Mutating an antibody Fv against a DUF1330 domain protein

An arginine on a helix of the target, a DUF1330 domain-containing protein from Actinomycetota, meets both a tryptophan and an aspartate of the starting antibody's light chain. All structures here are computed, and each change in binding is a model's judgment of the interface, not a measurement.

Target: MEDNQVTCIAVGILREMKDEAVFSEYRAVAADAIAKHGGTILIPPSPPTVLDGEDAPAAVVILEFPDKESAEAWRNDPELASVHDQRNAGVHMDILAVGL

Starting Fv: VH: QVQLQQPGAELVKPGASVKLSCKASGYTTFTDQFHWVKQRPGRGLEWIGRILPSLGIAKYNEKFKSKATLTVDKPSSTAYMQLSSLTSEDSAVYYCARIFFIDHKQGQYWGQGTTLTVSS VL: QAVVTQESALTTSPGETVTLTCRSSTGVVLMLIDVNWVQEKPDHLFTGLIGGTSDRIPGVPARFSGSLIGDKAALTITGAQTEDEAIYFCALDDWGNYVFGGGTKLTVL

Modelled complex:
Amino acid sequence: MEDNQVTCIAVGILREMKDEAVFSEYRAVAADAIAKHGGTILIPPSPPTVLDGEDAPAAVVILEFPDKESAEAWRNDPELASVHDQRNAGVHMDILAVGL
Amino acid sequence: QVQLQQPGAELVKPGASVKLSCKASGYTTFTDQFHWVKQRPGRGLEWIGRILPSLGIAKYNEKFKSKATLTVDKPSSTAYMQLSSLTSEDSAVYYCARIFFIDHKQGQYWGQGTTLTVSS
Amino acid sequence: QAVVTQESALTTSPGETVTLTCRSSTGVVLMLIDVNWVQEKPDHLFTGLIGGTSDRIPGVPARFSGSLIGDKAALTITGAQTEDEAIYFCALDDWGNYVFGGGTKLTVL
Repeated sequence: MEDNQVTCIAVGILREMKDEAVFSEYRAVAADAIAKHGGTILIPPSPPTVLDGEDAPAAVVILEFPDKESAEAWRNDPELASVHDQRNAGVHMDILAVGL
Repeated sequence: QVQLQQPGAELVKPGASVKLSCKASGYTTFTDQFHWVKQRPGRGLEWIGRILPSLGIAKYNEKFKSKATLTVDKPSSTAYMQLSSLTSEDSAVYYCARIFFIDHKQGQYWGQGTTLTVSS
Repeated sequence: QAVVTQESALTTSPGETVTLTCRSSTGVVLMLIDVNWVQEKPDHLFTGLIGGTSDRIPGVPARFSGSLIGDKAALTITGAQTEDEAIYFCALDDWGNYVFGGGTKLTVL
């Protein structure tokens, strides 16, 4: 049924900006780091429209990966450790992957 | 030194391909990006794409995806842009620009540009 | 995709403060992307001024600053000099997808 389609969505939830300069440095490489593992930024960080609920995050980002294993490889790749460190020094962002 | 060296001019025939070079000097960083920008006379700047040597991954302006191919030779710190199936619309000045970070501070340097003339 | 709009031309005088603006047609949230500013002087001399929306590139005079004002990115020249007469481009860096504005010709009289 499915073949080489995207089967994993990762949701980034931006809770707090901590250091804009460090986050700018992360933004400079983030899309390429994701692409190393077959991922793409489907929806760049955007303020959400609240459809229900009260505690909206500052921004939400949607990533696509071929599968959960690719998303995990992206997060755990030793060559990308500094990229993830820069992200976490620049922002508080929760990143959750959901696979089919 | 963080200078970018580009050849000054290239003269090529329609239908050919050309490979433009951009050699950087100085230290490399994980965040190094080589950008390519097109400028035609009396016009603004068009972003063609960029490549990160550390990851070997390029991103392209959709308009240029079938025209341009970006590569990098890490040992020589040289970025390349190949332009294919050249037409007179490809005659322009092509700049490379290097964006990088040292100690969380952005550096940005531009080459002096290569004037490409596509003429029969 | 996005059209990035800048004033086509502005005129100022030496010693005055002038602000150039940069705005996206698609309503992209400028706080969540980077805006770069580049100066073009005669004979195709390009100099990066501002990266990451507000970070002055090393070696750039302190009179140049970058900021966000409402839904626009801004380049402010505090105490303009005659040598600042140039064309100024903004570039929106939307997570690795760049779009240049049309450029603002600044005249200093």

Numbering is sequential along each chain. Antibody residues are marked heavy or light, and all others are the target's. The light chain covers that arginine, Arg27, and a proline-rich loop, while the heavy chain follows the helix from Glu25 to Lys36. Each variant is made from the parent, the best design so far, and only improvements are carried forward.

The first variant combines heavy F30N, T31D and F101Y. Heavy Phe30 touches Val83, heavy Thr31 touches Glu25 and Val29, and heavy Phe101 lies against Ser24, Glu25 and Ala28. We'd expect binding to be weaker than the parent's. The asparagine makes no steady contact, the tyrosine keeps only Glu25, and the aspartate sits near that same glutamate. Lost packing and charge repulsion may both contribute.

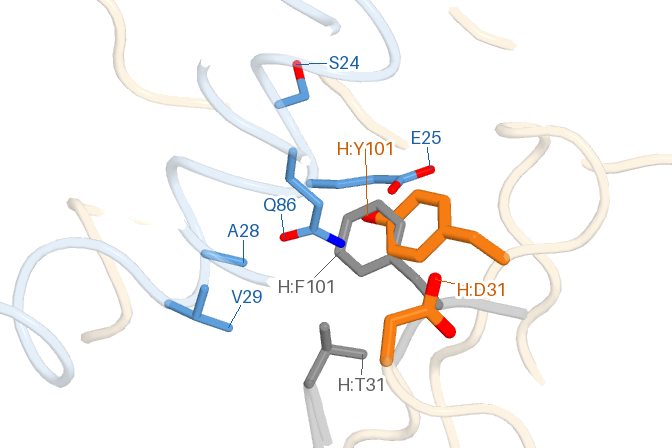
Heavy F101Y and T31D near Glu25, Ala28 and Val29, with old side chains gray, new ones orange and target residues blue. In every panel, a dashed line is a polar contact in that particular model; the text counts only contacts that most of the models share.

Heavy F30W and L52Q come with light D94G. In the parent, heavy Phe30 rests on Val83, heavy Leu52 on Val29 and Asp32, and light Asp94 grazes Pro44. After these mutations, the model shows a loss in affinity. The tryptophan reaches Val29, Leu80 and Val83, but the glutamine only brushes Asp32, the glycine has no steady partner, and heavy Thr31 loses its packing. Looser coverage of the helix may outweigh the larger ring.

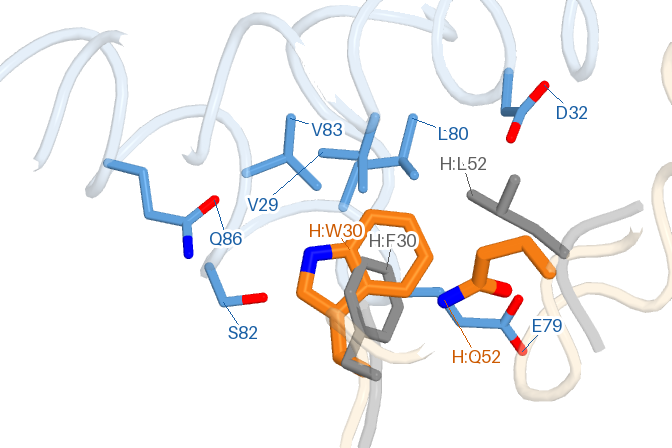
Heavy F30W and L52Q near Val29, Asp32 and Val83.

Heavy Q33W replaces a glutamine hydrogen-bonded to the backbone of Ala28, and light G52H replaces a glycine just within reach of Ser24. The predicted outcome is a large loss. The model cannot place this antibody with confidence, so crowding by the bulkier side chains is only a guess.

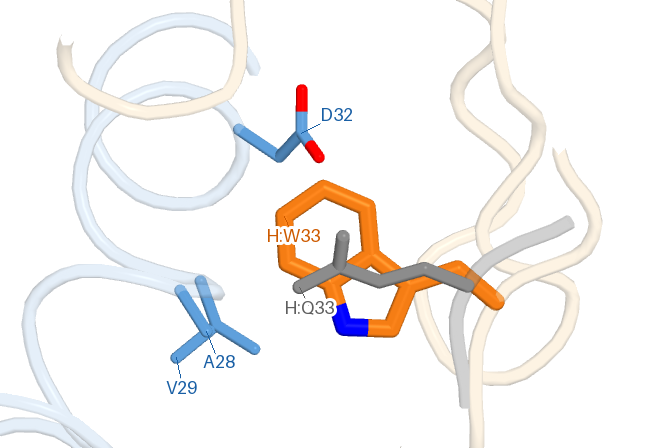
Heavy Q33W near Ala28, Val29 and Asp32.

Heavy G56D alters a CDR-H2 position with no steady contact. Alongside it, light D34N changes the aspartate that hydrogen-bonds to Ser24 and forms a salt bridge with Arg27. Under this pair, the modelled interface becomes stronger, and the variant becomes the parent. Light Asn34 hydrogen-bonds to Arg27 and to both the side chain and backbone of Ser24, and the backbone of light Ile33 now bonds to Arg27. An amide can donate as well as accept hydrogen bonds, which may repay the lost salt bridge. Heavy Asp56 stays out of contact, though an indirect contribution is possible.

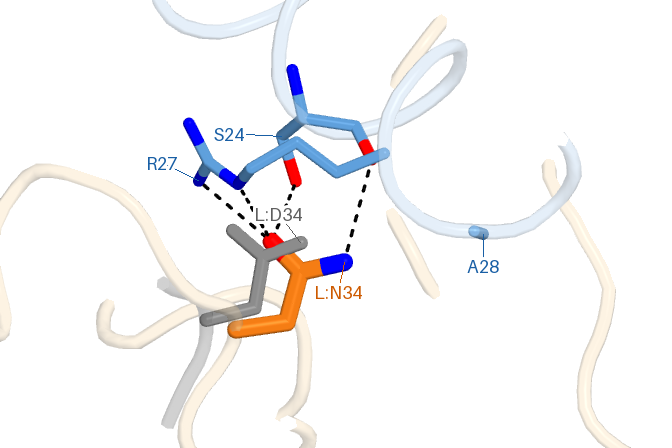
Light D34N near Ser24, Arg27 and Ala28.

Heavy G107Y changes a CDR-H3 glycine with no lasting hold on the target. Once it is introduced, the Fv becomes a tighter predicted binder, and the mutation is kept. The tyrosine makes no steady contact either, so the contacts do not explain the gain.

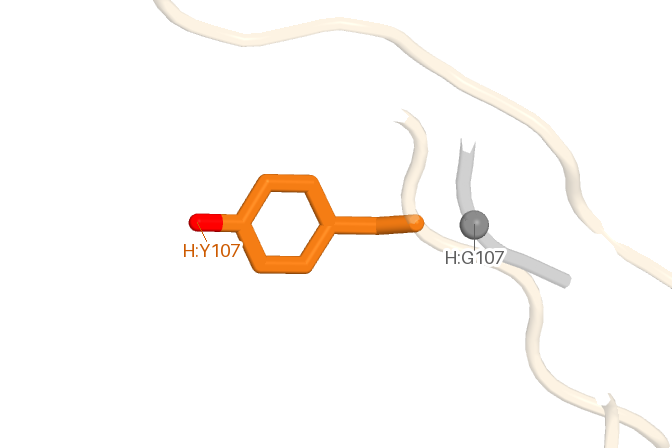
Heavy G107Y, with no target residue close enough to draw.

Heavy L52K, heavy L55K and light L32V replace three leucines. Heavy Leu52 touches Val29 and Asp32, heavy Leu55 touches Asp32, and light Leu32 meets Pro45, Ser46 and Ala59. We'd expect much weaker binding than the parent's. No reliable bound structure emerges. Lysines might seem to suit Asp32, but the leucines' nonpolar packing may matter more.

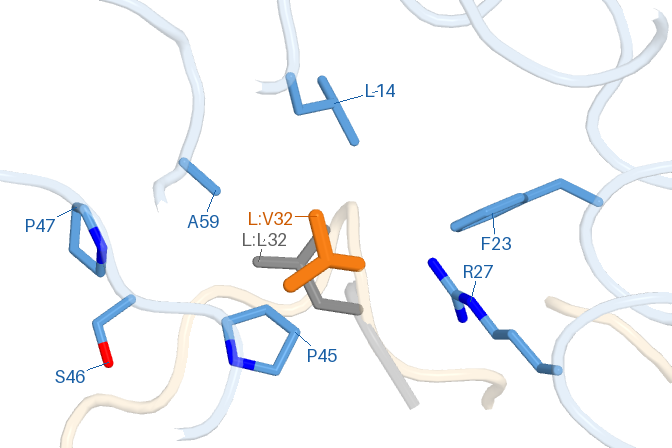
Light L32V near Pro45, Ser46, Pro47 and Ala59.

Light D94V, on its own, replaces the CDR-L3 aspartate that grazes Pro44. Afterward, predicted affinity is about level with the parent's. The valine finds no steady contact, suggesting that neither side chain contributes much in this setting.

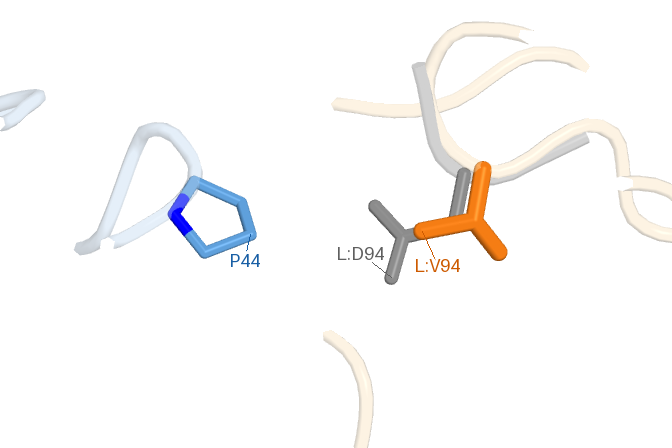
Light D94V beside Pro44.

Heavy T31K and L52H are joined by light M31H. Heavy Thr31 touches Val29, heavy Leu52 touches Val29 and Asp32, and light Met31 skims Glu20 and Arg27. The computed outcome is a wash. Both heavy positions let go of Val29, heavy Phe30 leaves Val83, and the light histidine remains peripheral. Heavy His52 still meets Asp32, and a new hydrogen bond from heavy Gln33 to Asp32 may offset the losses.

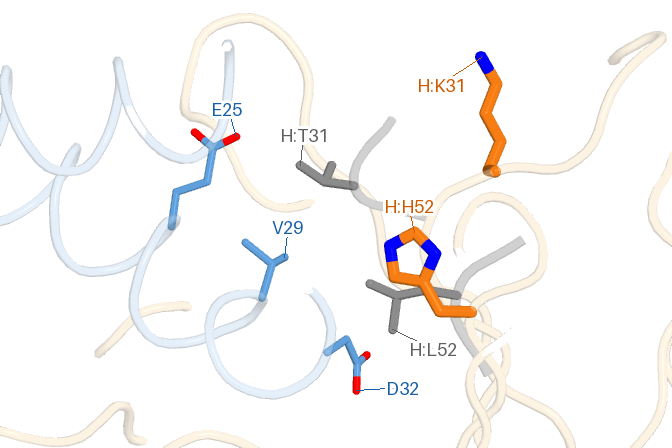
Heavy L52H and T31K near Glu25, Val29 and Asp32.

Light M31K alone changes that methionine at the fringe of Glu20 and Arg27. The modelled interface becomes neither stronger nor weaker. The lysine only skims the same residues, apparently too loosely for its charge to matter.

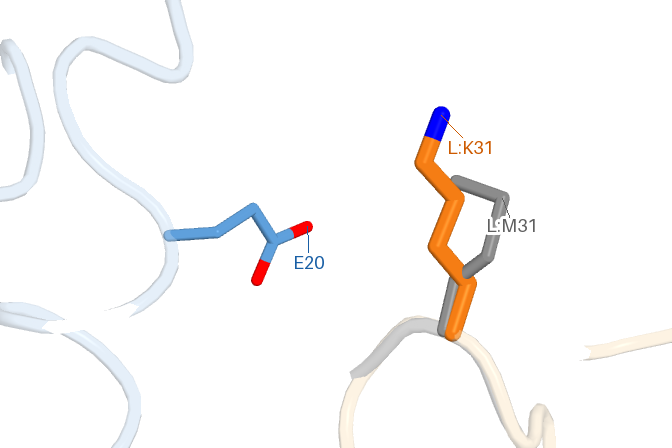
Light M31K near Glu20.

Heavy F101V shrinks the side chain lying on Glu25 and Ala28, while light N34H replaces the amide bonded to Ser24 and Arg27. With both introduced, the Fv becomes a far weaker predicted binder. The valine misses Ala28, the histidine touches Arg27 without the amide's hydrogen bonds, and nearby light residues slip off Ser46, Pro47 and Ala59. Either mutation could be responsible.

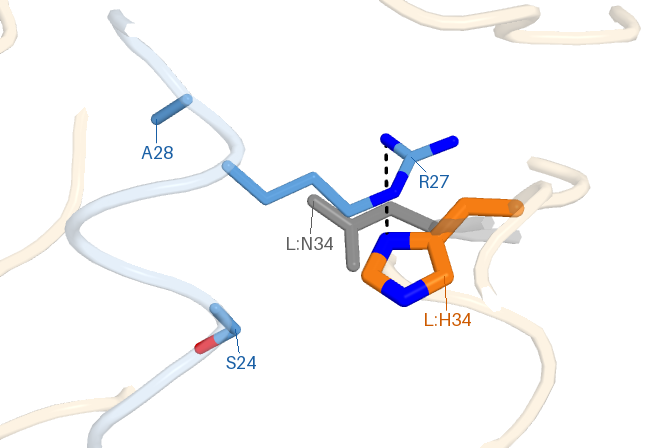
Light N34H near Ser24, Arg27 and Ala28.

Heavy F30L, L55F and F101L exchange nonpolar residues that touch Val83, Asp32, and Glu25 with Ala28, respectively. We'd expect this variant to bind more weakly than the parent. Heavy Phe55 spreads over Asp32, Ala33 and Leu80, but heavy Leu30 loses Val83 and heavy Leu101 loses Ala28. Shape seems to matter here beyond hydrophobicity.

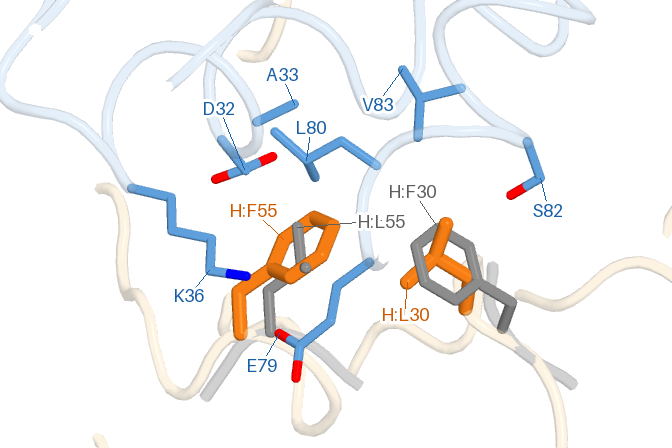
Heavy L55F and F30L near Asp32, Leu80 and Val83.

Light W95A removes the CDR-L3 ring nestled among Phe23, Tyr26, Arg27, Ala30, Ile41 and Pro45. After this mutation, predicted affinity falls sharply. Alanine scarcely reaches Ala31 and Ile41, and light Leu32 loses Ser46 and Ala59. The tryptophan probably anchors the light chain by filling a largely nonpolar pocket.

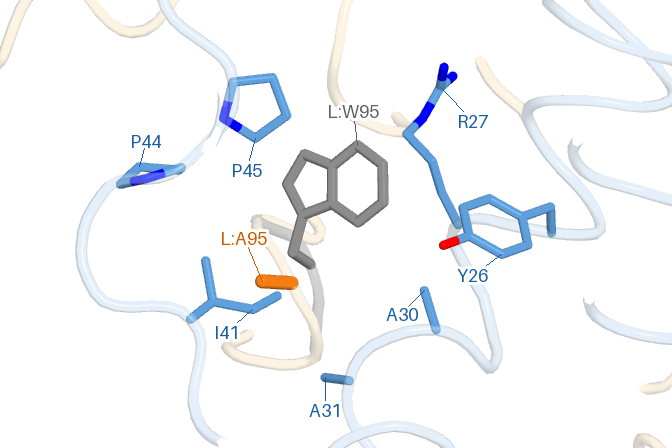
Light W95A near Tyr26, Arg27, Ile41 and Pro45.

Heavy P53T comes with light V29D and M31K. Heavy Pro53 has no steady contact, light Val29 rests on Pro47, and light Met31 skims Glu20 and Arg27. The predicted outcome is a gain, and all three pass into the parent. Each position keeps much the same contacts, while light Leu32 regains Pro47. Light M31K was neutral alone, so the other mutations or the combination may be shifting the loops, but the contacts offer little explanation.

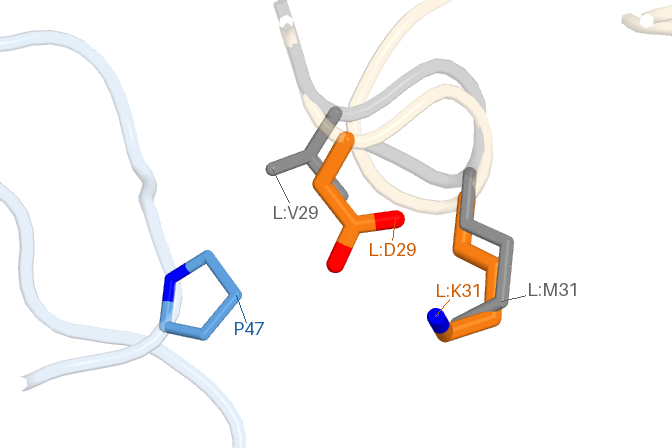
Light V29D and M31K, with Pro47.

Heavy F101A strips the CDR-H3 ring from Glu25 and Ala28. Under this single mutation, the modelled interface becomes much weaker. Alanine keeps only Glu25, and heavy Thr31 loses its own contact with that residue. Tyrosine, valine and leucine also missed Ala28, suggesting that phenylalanine fits this stretch of helix particularly well.

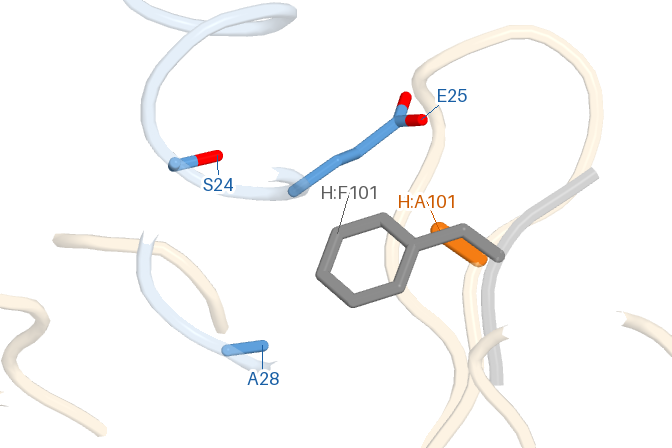
Heavy F101A near Ser24, Glu25 and Ala28.

Light D29L and N34T change the aspartate on Pro47 and the asparagine bonded to Ser24 and Arg27. Once they are introduced, predicted binding is neither tighter nor weaker. The leucine still meets Pro47, and the threonine gives up Ser24 but hydrogen-bonds to Arg27. That bond may be enough, perhaps helped by heavy Phe101 now touching Ser24.

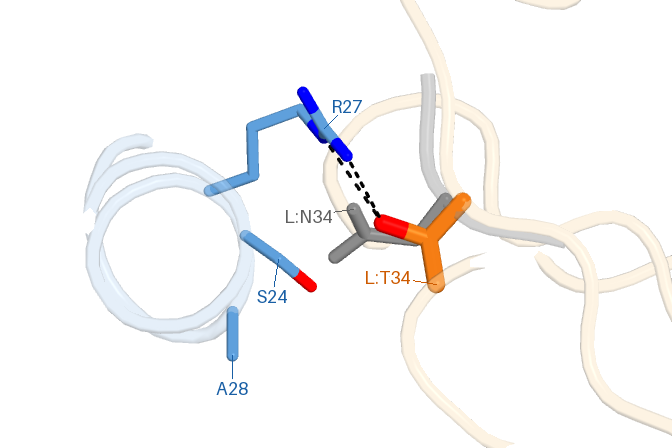
Light N34T near Ser24, Arg27 and Ala28.

Heavy T29V and Q108N alter residues without steady contacts, and light D94V again replaces the aspartate grazing Pro44. We'd expect stronger binding than the parent's, and all three are kept. Light Val94 and light Trp95 now both rest on Pro44, while the new heavy residues stay clear of the target. Nonpolar packing on the proline plausibly helps, but light D94V alone was neutral in an earlier parent, so it cannot take sole credit.

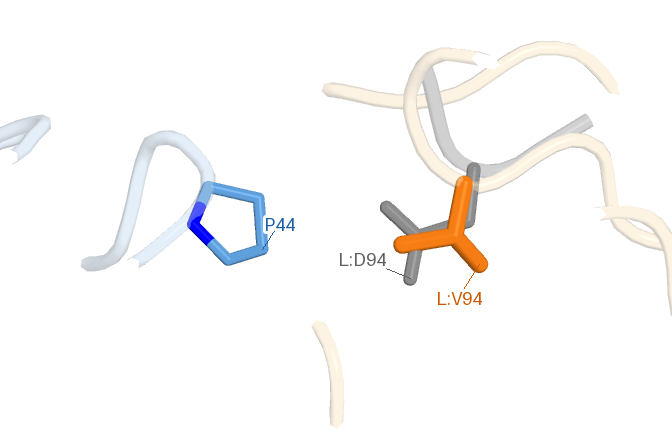
Light D94V beside Pro44.

This variant is the best overall, with a confidently modelled interface and far better predicted binding than the start. It carries heavy T29V, P53T, G56D, G107Y and Q108N, and light V29D, M31K, D34N and D94V.

Final Fv: VH: QVQLQQPGAELVKPGASVKLSCKASGYTVFTDQFHWVKQRPGRGLEWIGRILTSLDIAKYNEKFKSKATLTVDKPSSTAYMQLSSLTSEDSAVYYCARIFFIDHKQYNYWGQGTTLTVSS VL: QAVVTQESALTTSPGETVTLTCRSSTGVDLKLINVNWVQEKPDHLFTGLIGGTSDRIPGVPARFSGSLIGDKAALTITGAQTEDEAIYFCALDVWGNYVFGGGTKLTVL

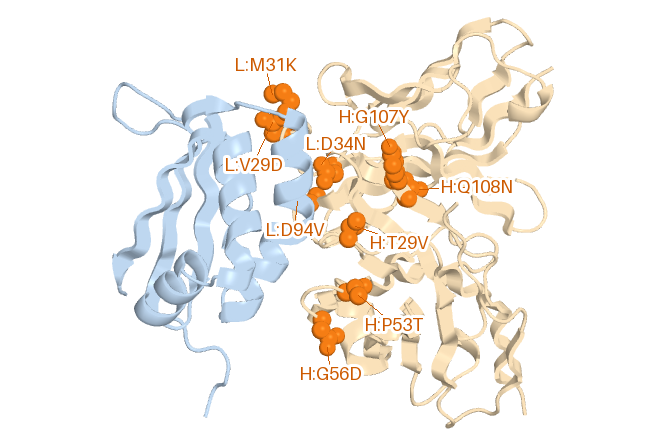
The final complex, with the target pale blue, the antibody pale orange and the side chains that differ from the start as orange spheres.

The predictions most clearly favor two aromatic anchors: tryptophan at light 95, in the pocket by Phe23, Tyr26 and Ile41, and phenylalanine at heavy 101, across Glu25 and Ala28. Evidence from combined mutations is less certain. It favors a compact hydrogen-bonding side chain at light 34 facing Arg27, such as asparagine or threonine, and glutamine at heavy 33 by the Ala28 backbone. It also supports keeping phenylalanine at heavy 30 and leucines at heavy 52, heavy 55 and light 32. Light 29 and 31 appear tolerant, and positions out of contact, such as heavy 107, can still matter. The predictions argue against shrinking either anchor and, more tentatively, against an acid at heavy 31 beside Glu25, added bulk at heavy 33 and light 52, or trading leucine packing for lysines near Asp32.